A protein surface that mixes exposed aromatic rings with lysines and arginines poses a double problem: a binder has to cover the greasy rings while accommodating the charges beside them. The site here, on a DUF2281 domain-containing protein from Ignavibacteriota, is such a surface, and the binder is a three-helix minibinder of 72 residues. All structures and effects on binding below are computed, not measured, and reflect how a structure prediction model judges the interface.

Target sequence: MSFRDQQKLIDELKSFERVMTPQDKDEYKMFIKRQKDDEDFDTVSMAKLKALHSRYYKTKNKSDFDKFFKPKTENQ

Starting binder: SNYLDELIEILENLAERLVKEGKSDDEILDAAVKVMTKYIKEYAKIDSEEILRELAIFLRHQVLKAMKKARQ

Modelled complex:
Amino acid sequence: MSFRDQQKLIDELKSFERVMTPQDKDEYKMFIKRQKDDEDFDTVSMAKLKALHSRYYKTKNKSDFDKFFKPKTENQ
Amino acid sequence: SNYLDELIEILENLAERLVKEGKSDDEILDAAVKVMTKYIKEYAKIDSEEILRELAIFLRHQVLKAMKKARQ
């Protein structure tokens, strides 16, 4: 995985930092620091970054959430 | 349709309007969070913090998509 691939994943996560759990946010900030220090991530670190990215950058379908919202029909 | 459909439409329209007004990404996302928080509180029943977080991520994606479209 190239240094550019690390940067891309870190950049794509930026818009989701605010919705991260405290643990994930701490991990994200450590990846930012390591990237700033020009570190190439090993296989374990890269797997962790990819897992973090997958948790926030990929999303579920609308249908997964429909059941939690009130219907607008009826009575109306 | 349900209130989630309405919320997505409201957020898309908000994103488009604020992009056209020259607002920053952070300003748009902050405004969107206020709208979705109020709407979820009023029209949804979610007891799980995990599900709330997943929904917030999903809605944030819809806002980001609308912002990108408005800039094209």

At the start, the binder's first helix lies against target K62, F65, F69 and K70 to K72. Its third helix runs from target F65, F68 and F69 to a second aromatic patch made of target F16, Y56 and Y57. Each trial mutates the running best, which is initially this design.

Trial 1 makes I57N in the third helix, where the isoleucine rests on target F16 and Y56. The model predicts greatly impaired binding to the target. It cannot place the variant with confidence, plausibly because a polar amide is a poor substitute for a branched hydrocarbon against two rings. The mutation is dropped.

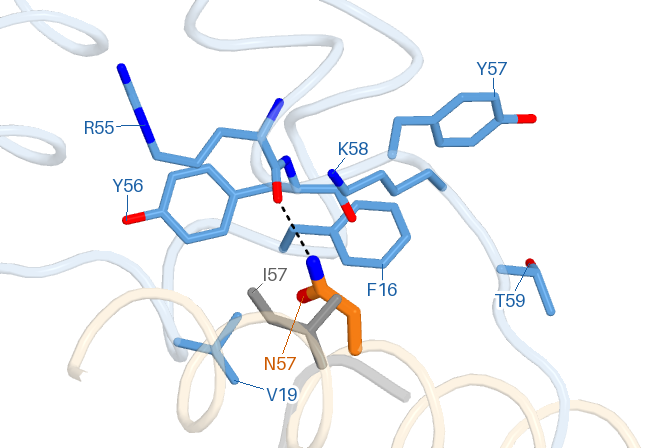
I57N beside target F16, Y56 and Y57, with the old side chain gray, the new one orange and target residues blue. These views use one predicted model apiece and draw its polar contacts as dashes; the text counts only contacts that most of the models share.

Trial 2 combines S1H/R53Q/F58S. Binder S1 makes a backbone hydrogen bond with target K72, while third-helix R53 touches target T21 and F58 lies against target K62 and F65. Given these mutations, the model expects sharply diminished binding, and none is kept. No reliable complex emerges. Losing the large ring is a reasonable suspect, but the three effects cannot be separated.

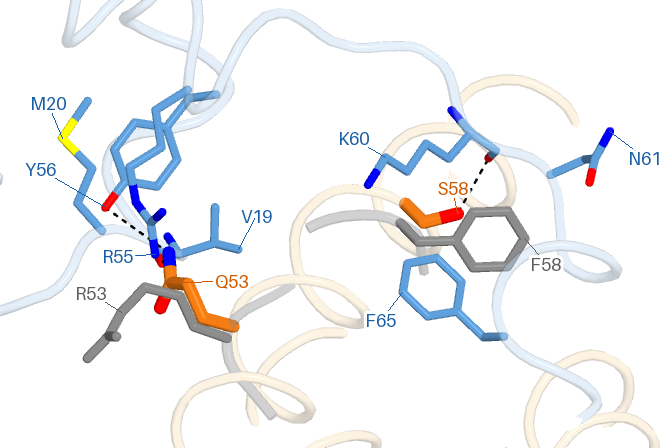
F58S and R53Q, with target V19, Y56, K60 and F65.

Trial 3 tests Y43L/A44F/L64Q. Binder Y43, ending the second helix, shares a backbone hydrogen bond with target K70; loop residue A44 touches target F69; and third-helix L64 grazes target S15 and F16. The variant is predicted to perform far worse than the running best and is discarded. Its placement is uncertain, so crowding by the new phenylalanine is only one possible cause.

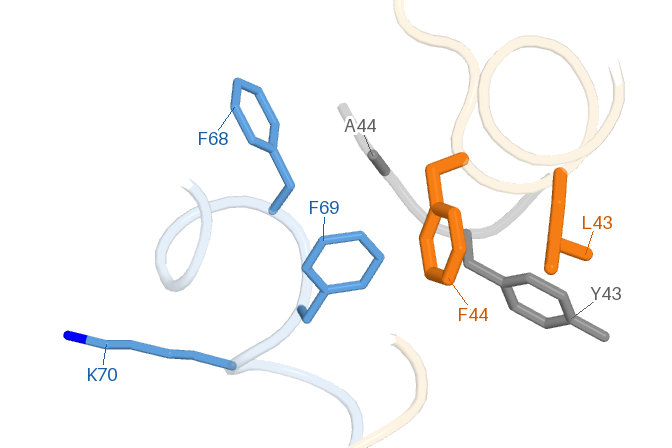
A44F and Y43L near target F68, F69 and K70.

Trial 4 makes A44G, removing the methyl group that touches target F69. Against the running best, the variant roughly ties on predicted affinity and is not adopted. The glycine only brushes target F68 and F69, suggesting that the methyl contact contributes little.

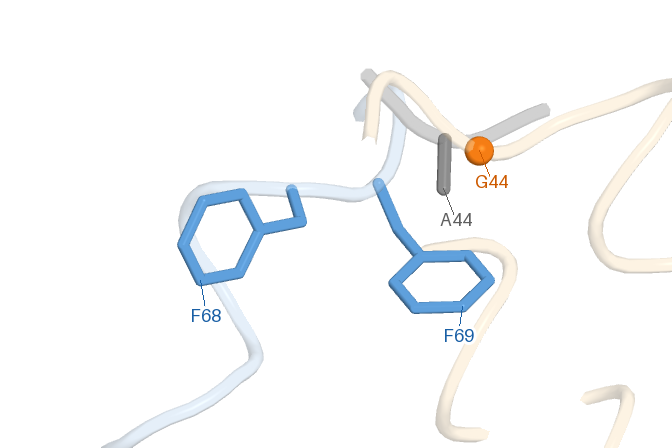
A44G beside target F68 and F69.

Trial 5 introduces I46W in the same loop, where the isoleucine leans on target F68. The mutation is predicted to leave a weaker binder, so isoleucine stays. The model finds no dependable arrangement for the complex; the bulky indole may not fit where the smaller side chain does.

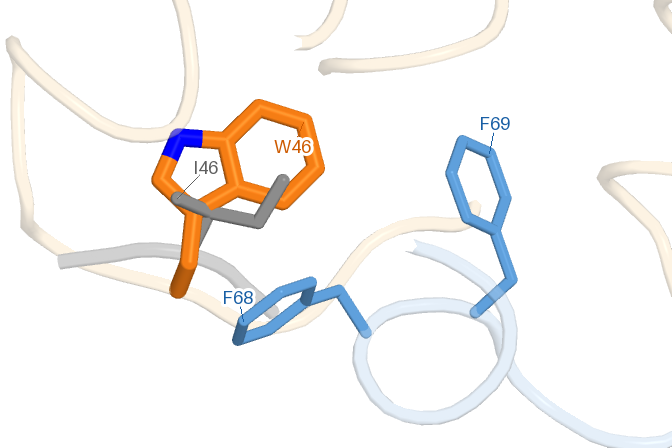
I46W with target F68 and F69.

Trial 6 makes E54L, replacing a third-helix glutamate that lies against target K60 and F65. The model's output points to severely impaired binding, and the mutation is rejected. There is no trustworthy structure to inspect. Glutamate probably suits this mixed spot because it offers methylenes to the ring and a negative charge near the lysine, whereas leucine offers only hydrocarbon.

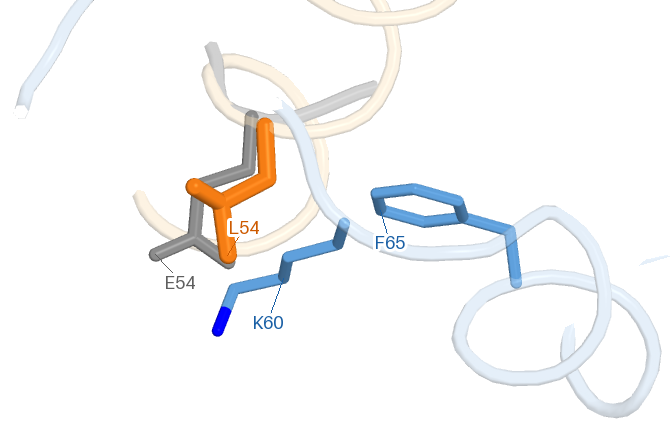
E54L laid onto the earlier design's pose, with target K60 and F65.

Trial 7 reverses a charge with R53E, where the arginine touches target T21. The model expects diminished binding, so arginine remains. The glutamate only skims target R55. Binder D25 and E54 gain salt bridges to target R18 and K58, respectively, but binder D30 loses its bridge to target R18, and binder R60 lets go of target S15 and F16. The reversal appears to disturb the interface well beyond its own position.

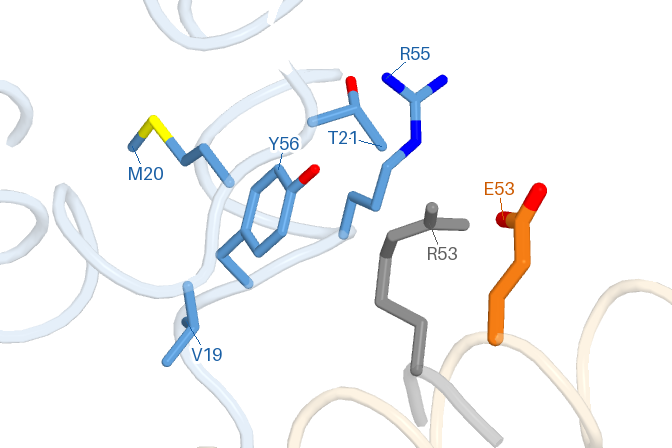
R53E among target V19, T21, R55 and Y56.

Trial 8 makes Y3W at the start of the first helix. The tyrosine lies along target K70, P71 and K72, with a backbone hydrogen bond to K70. The variant is predicted to perform better than the running best and takes its place. Tryptophan keeps the hydrogen bond and both lysine contacts but loses the proline, while binder R60 gains contact with target V19. A broader ring may cover the lysines' hydrocarbon stems more effectively.

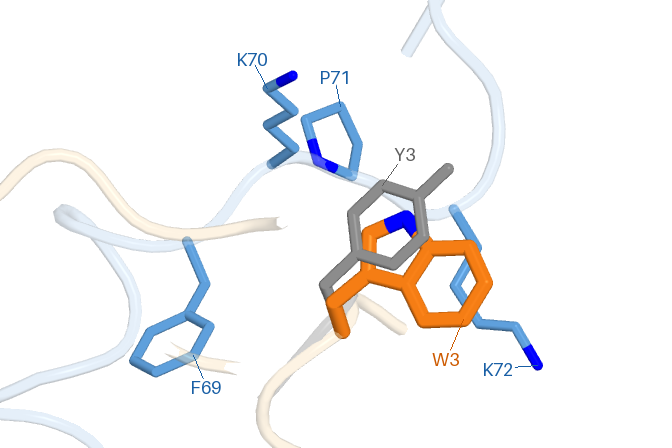
Y3W alongside target F69, K70, P71 and K72.

Trial 9 applies W3Y/A44G/R60T. Binder W3 lies on target K70 and K72, and A44 touches target F69. Third-helix R60 contacts target F16 and V19 and hydrogen-bonds to the backbone of target S15. Against the running best, the variant wins on predicted affinity by a large margin, and all three mutations are carried forward.

The restored tyrosine touches target F69 as well as the lysines, the glycine makes little contact, and the threonine still rests on target F16. The second helix now engages target R18 more fully, through a salt bridge from D26 and packing from L29 and V33. Removing the binder's arginine may relieve repulsion and crowding near that target arginine. Since tyrosine is the starting residue and A44G alone made little difference, R60T is the likely driver, although it may depend on the glycine.

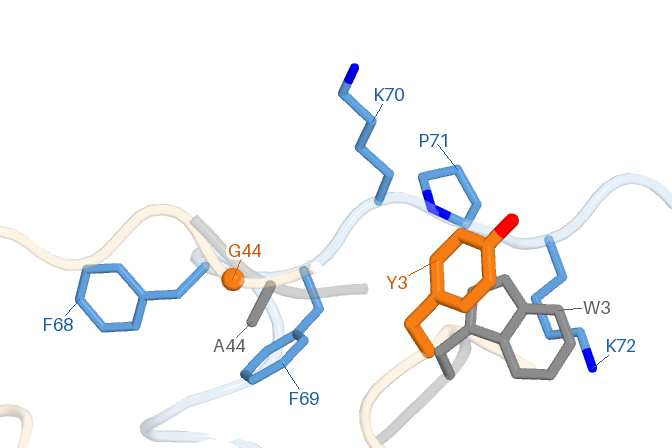
W3Y and A44G, with target F68, F69, K70 and K72.

Trial 10 makes M67I, at a third-helix position with no persistent target contact. The mutation is predicted to leave an about equally good binder and is not kept. Isoleucine also stays clear of the target, and the small packing shifts elsewhere seem to have little net effect.

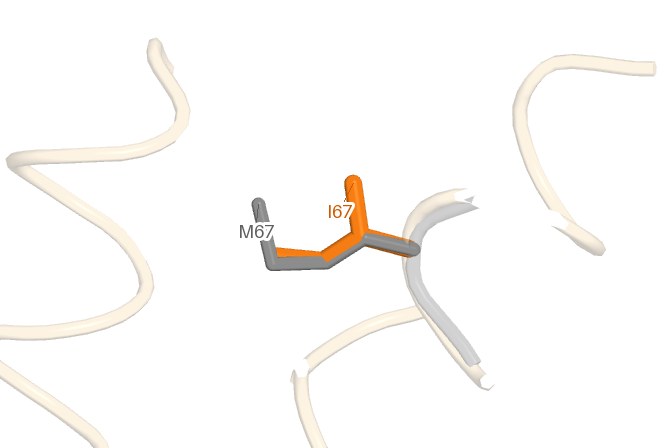
M67I, with no target residue close enough to draw.

Trial 11 tests Q62E, on a third-helix glutamine that also lacks a steady partner. The model reports essentially unaltered binding, and the running best stands. The glutamate finds no lasting contact either, which probably explains why the added charge matters so little.

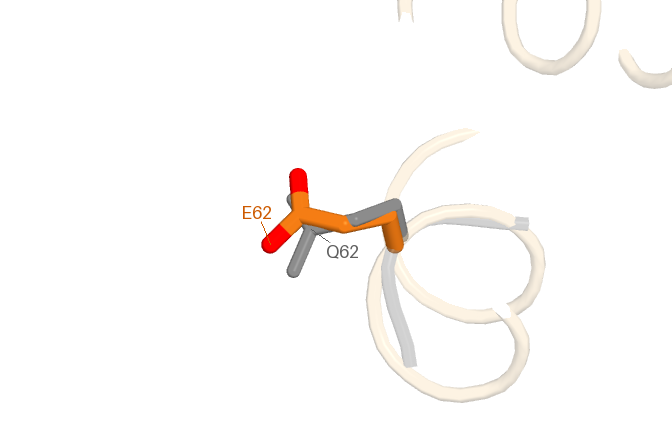
Q62E, with no target residue within drawing range.

Trial 12 combines A31I/L52K/Q62E across the second and third helices, at positions that do not consistently touch the target. The model expects about the same binding, and the set is left behind. None of the new side chains engages the target, so their altered size and charge apparently have little bearing on the interface.

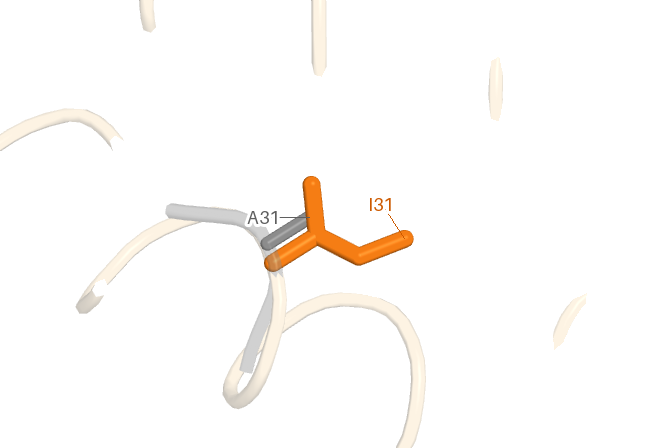
A31I, with no target residue near enough to show.

Trial 13 makes D5Y/E6Q/L55I. First-helix D5 and E6 form salt bridges with target K62 and K72, respectively, and third-helix L55 sits against target F65 and F69. The variant is predicted to perform worse than the running best and is dropped. Binder Y5 and Q6 still touch their lysines, and I55 adds target F68, but both salt bridges vanish, as does one between binder E54 and target K60. Lost charge pairing may outweigh the added packing, though no mutation is isolated.

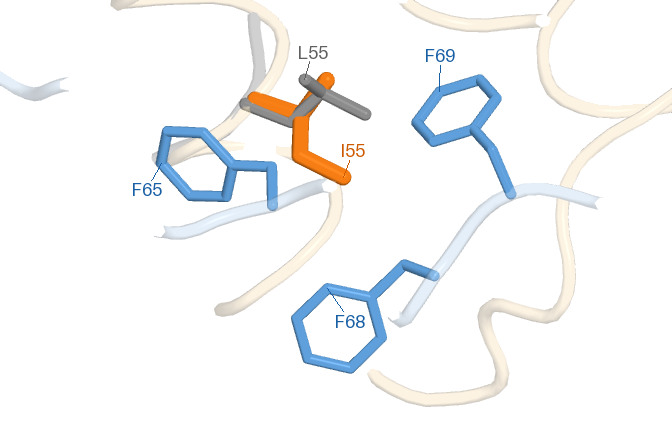
L55I against target F65, F68 and F69.

Trial 14 tests D26N/Y43W/F58Y. Binder D26 pairs with target R18, Y43 now just grazes target F68 and F69, and F58 contacts target K60, N61, K62 and F65. Against the running best, the variant about ties on modelled affinity and is not adopted. Binder N26 hydrogen-bonds to target R18, W43 reaches target F69, and Y58 keeps the same neighbors. The bridge from binder E54 to target K60 is lost again. These conservative changes may each be tolerated, or may offset one another.

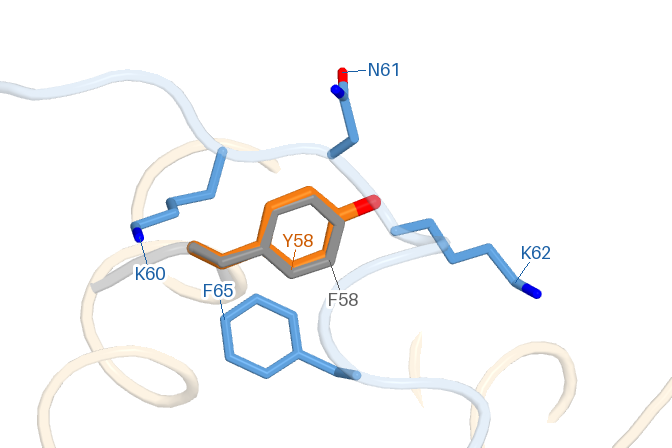
F58Y with target K60, N61, K62 and F65.

Trial 15 makes N2S near the binder's amino terminus, where asparagine hydrogen-bonds to target D66. The mutation leaves a binder predicted to be about as good, and asparagine stays. Serine loses the bond and makes only glancing contacts. Such a bond may be worth little at the edge of an interface, where water can replace it.

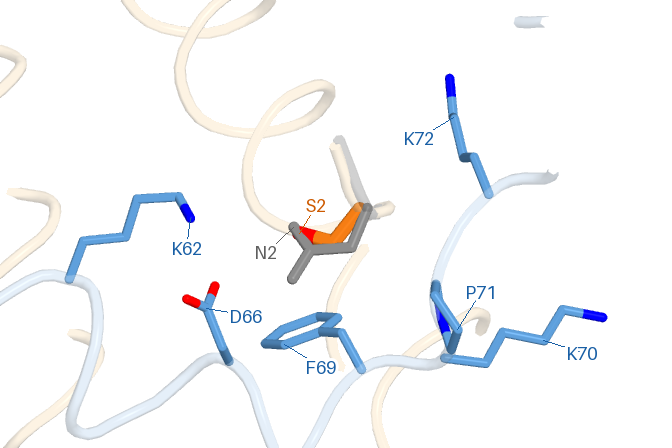
N2S near target K62, D66, K70 and K72.

Trial 16 combines L4M/R53K/H61L. First-helix L4 touches target K62, F65 and F69. In the third helix, R53 now hydrogen-bonds to the backbone of target V19 and contacts target T21 and Y56, while H61 rests on target F16 and Y57. The model predicts strongly impaired binding, and the variant is rejected. Binder M4 keeps the leucine's partners, but K53 and L61 scarcely reach the target. A looser hold around target F16 and Y56 is the likely cause, though it cannot be assigned to one mutation.

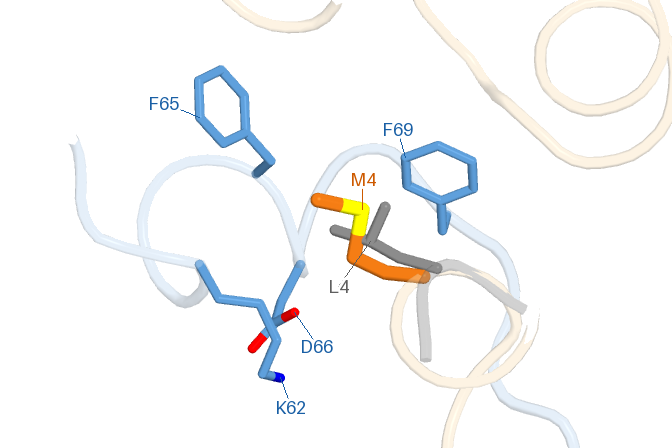
L4M among target K62, F65, D66 and F69.

The best design overall comes from trial 9 and differs from the start only by A44G/R60T. It is predicted to bind far better than the starting design, with a confidently modelled interface.

Final binder: SNYLDELIEILENLAERLVKEGKSDDEILDAAVKVMTKYIKEYGKIDSEEILRELAIFLTHQVLKAMKKARQ

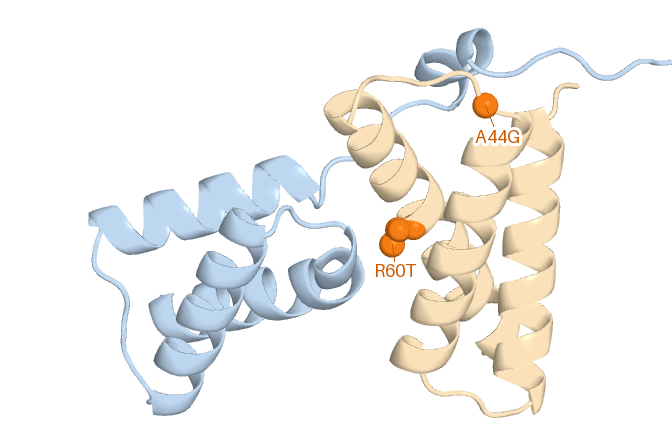
The whole final complex, with the target pale blue, the binder pale orange and the changes A44G/R60T as orange spheres.

For this target, the predictions favor hydrophobic cover over both aromatic patches. Binder L4, I46, I51, L55 and F58 cover target F65, F68 and F69, while binder I57, H61 and L64 cover the patch around target F16. They favor an aliphatic side chain at binder position 57 and, less certainly, aromatic rings at 3 and 58. Around this core, they favor arginine at 53, glutamate at 54 and probably acids at 5 and 6, facing the target's lysines. A short side chain at 60, seen together with glycine at 44, appears to let binder D26, L29, D30 and V33 gather around target R18.

The changes to avoid, by these predictions, are a polar residue at 57, tryptophan at 46, leucine at 54 and charge reversal at 53. Combined mutations also cast doubt on bulk at 44 and on losing the rings at 58 and 61. Mutations away from the interface offer no predicted gain.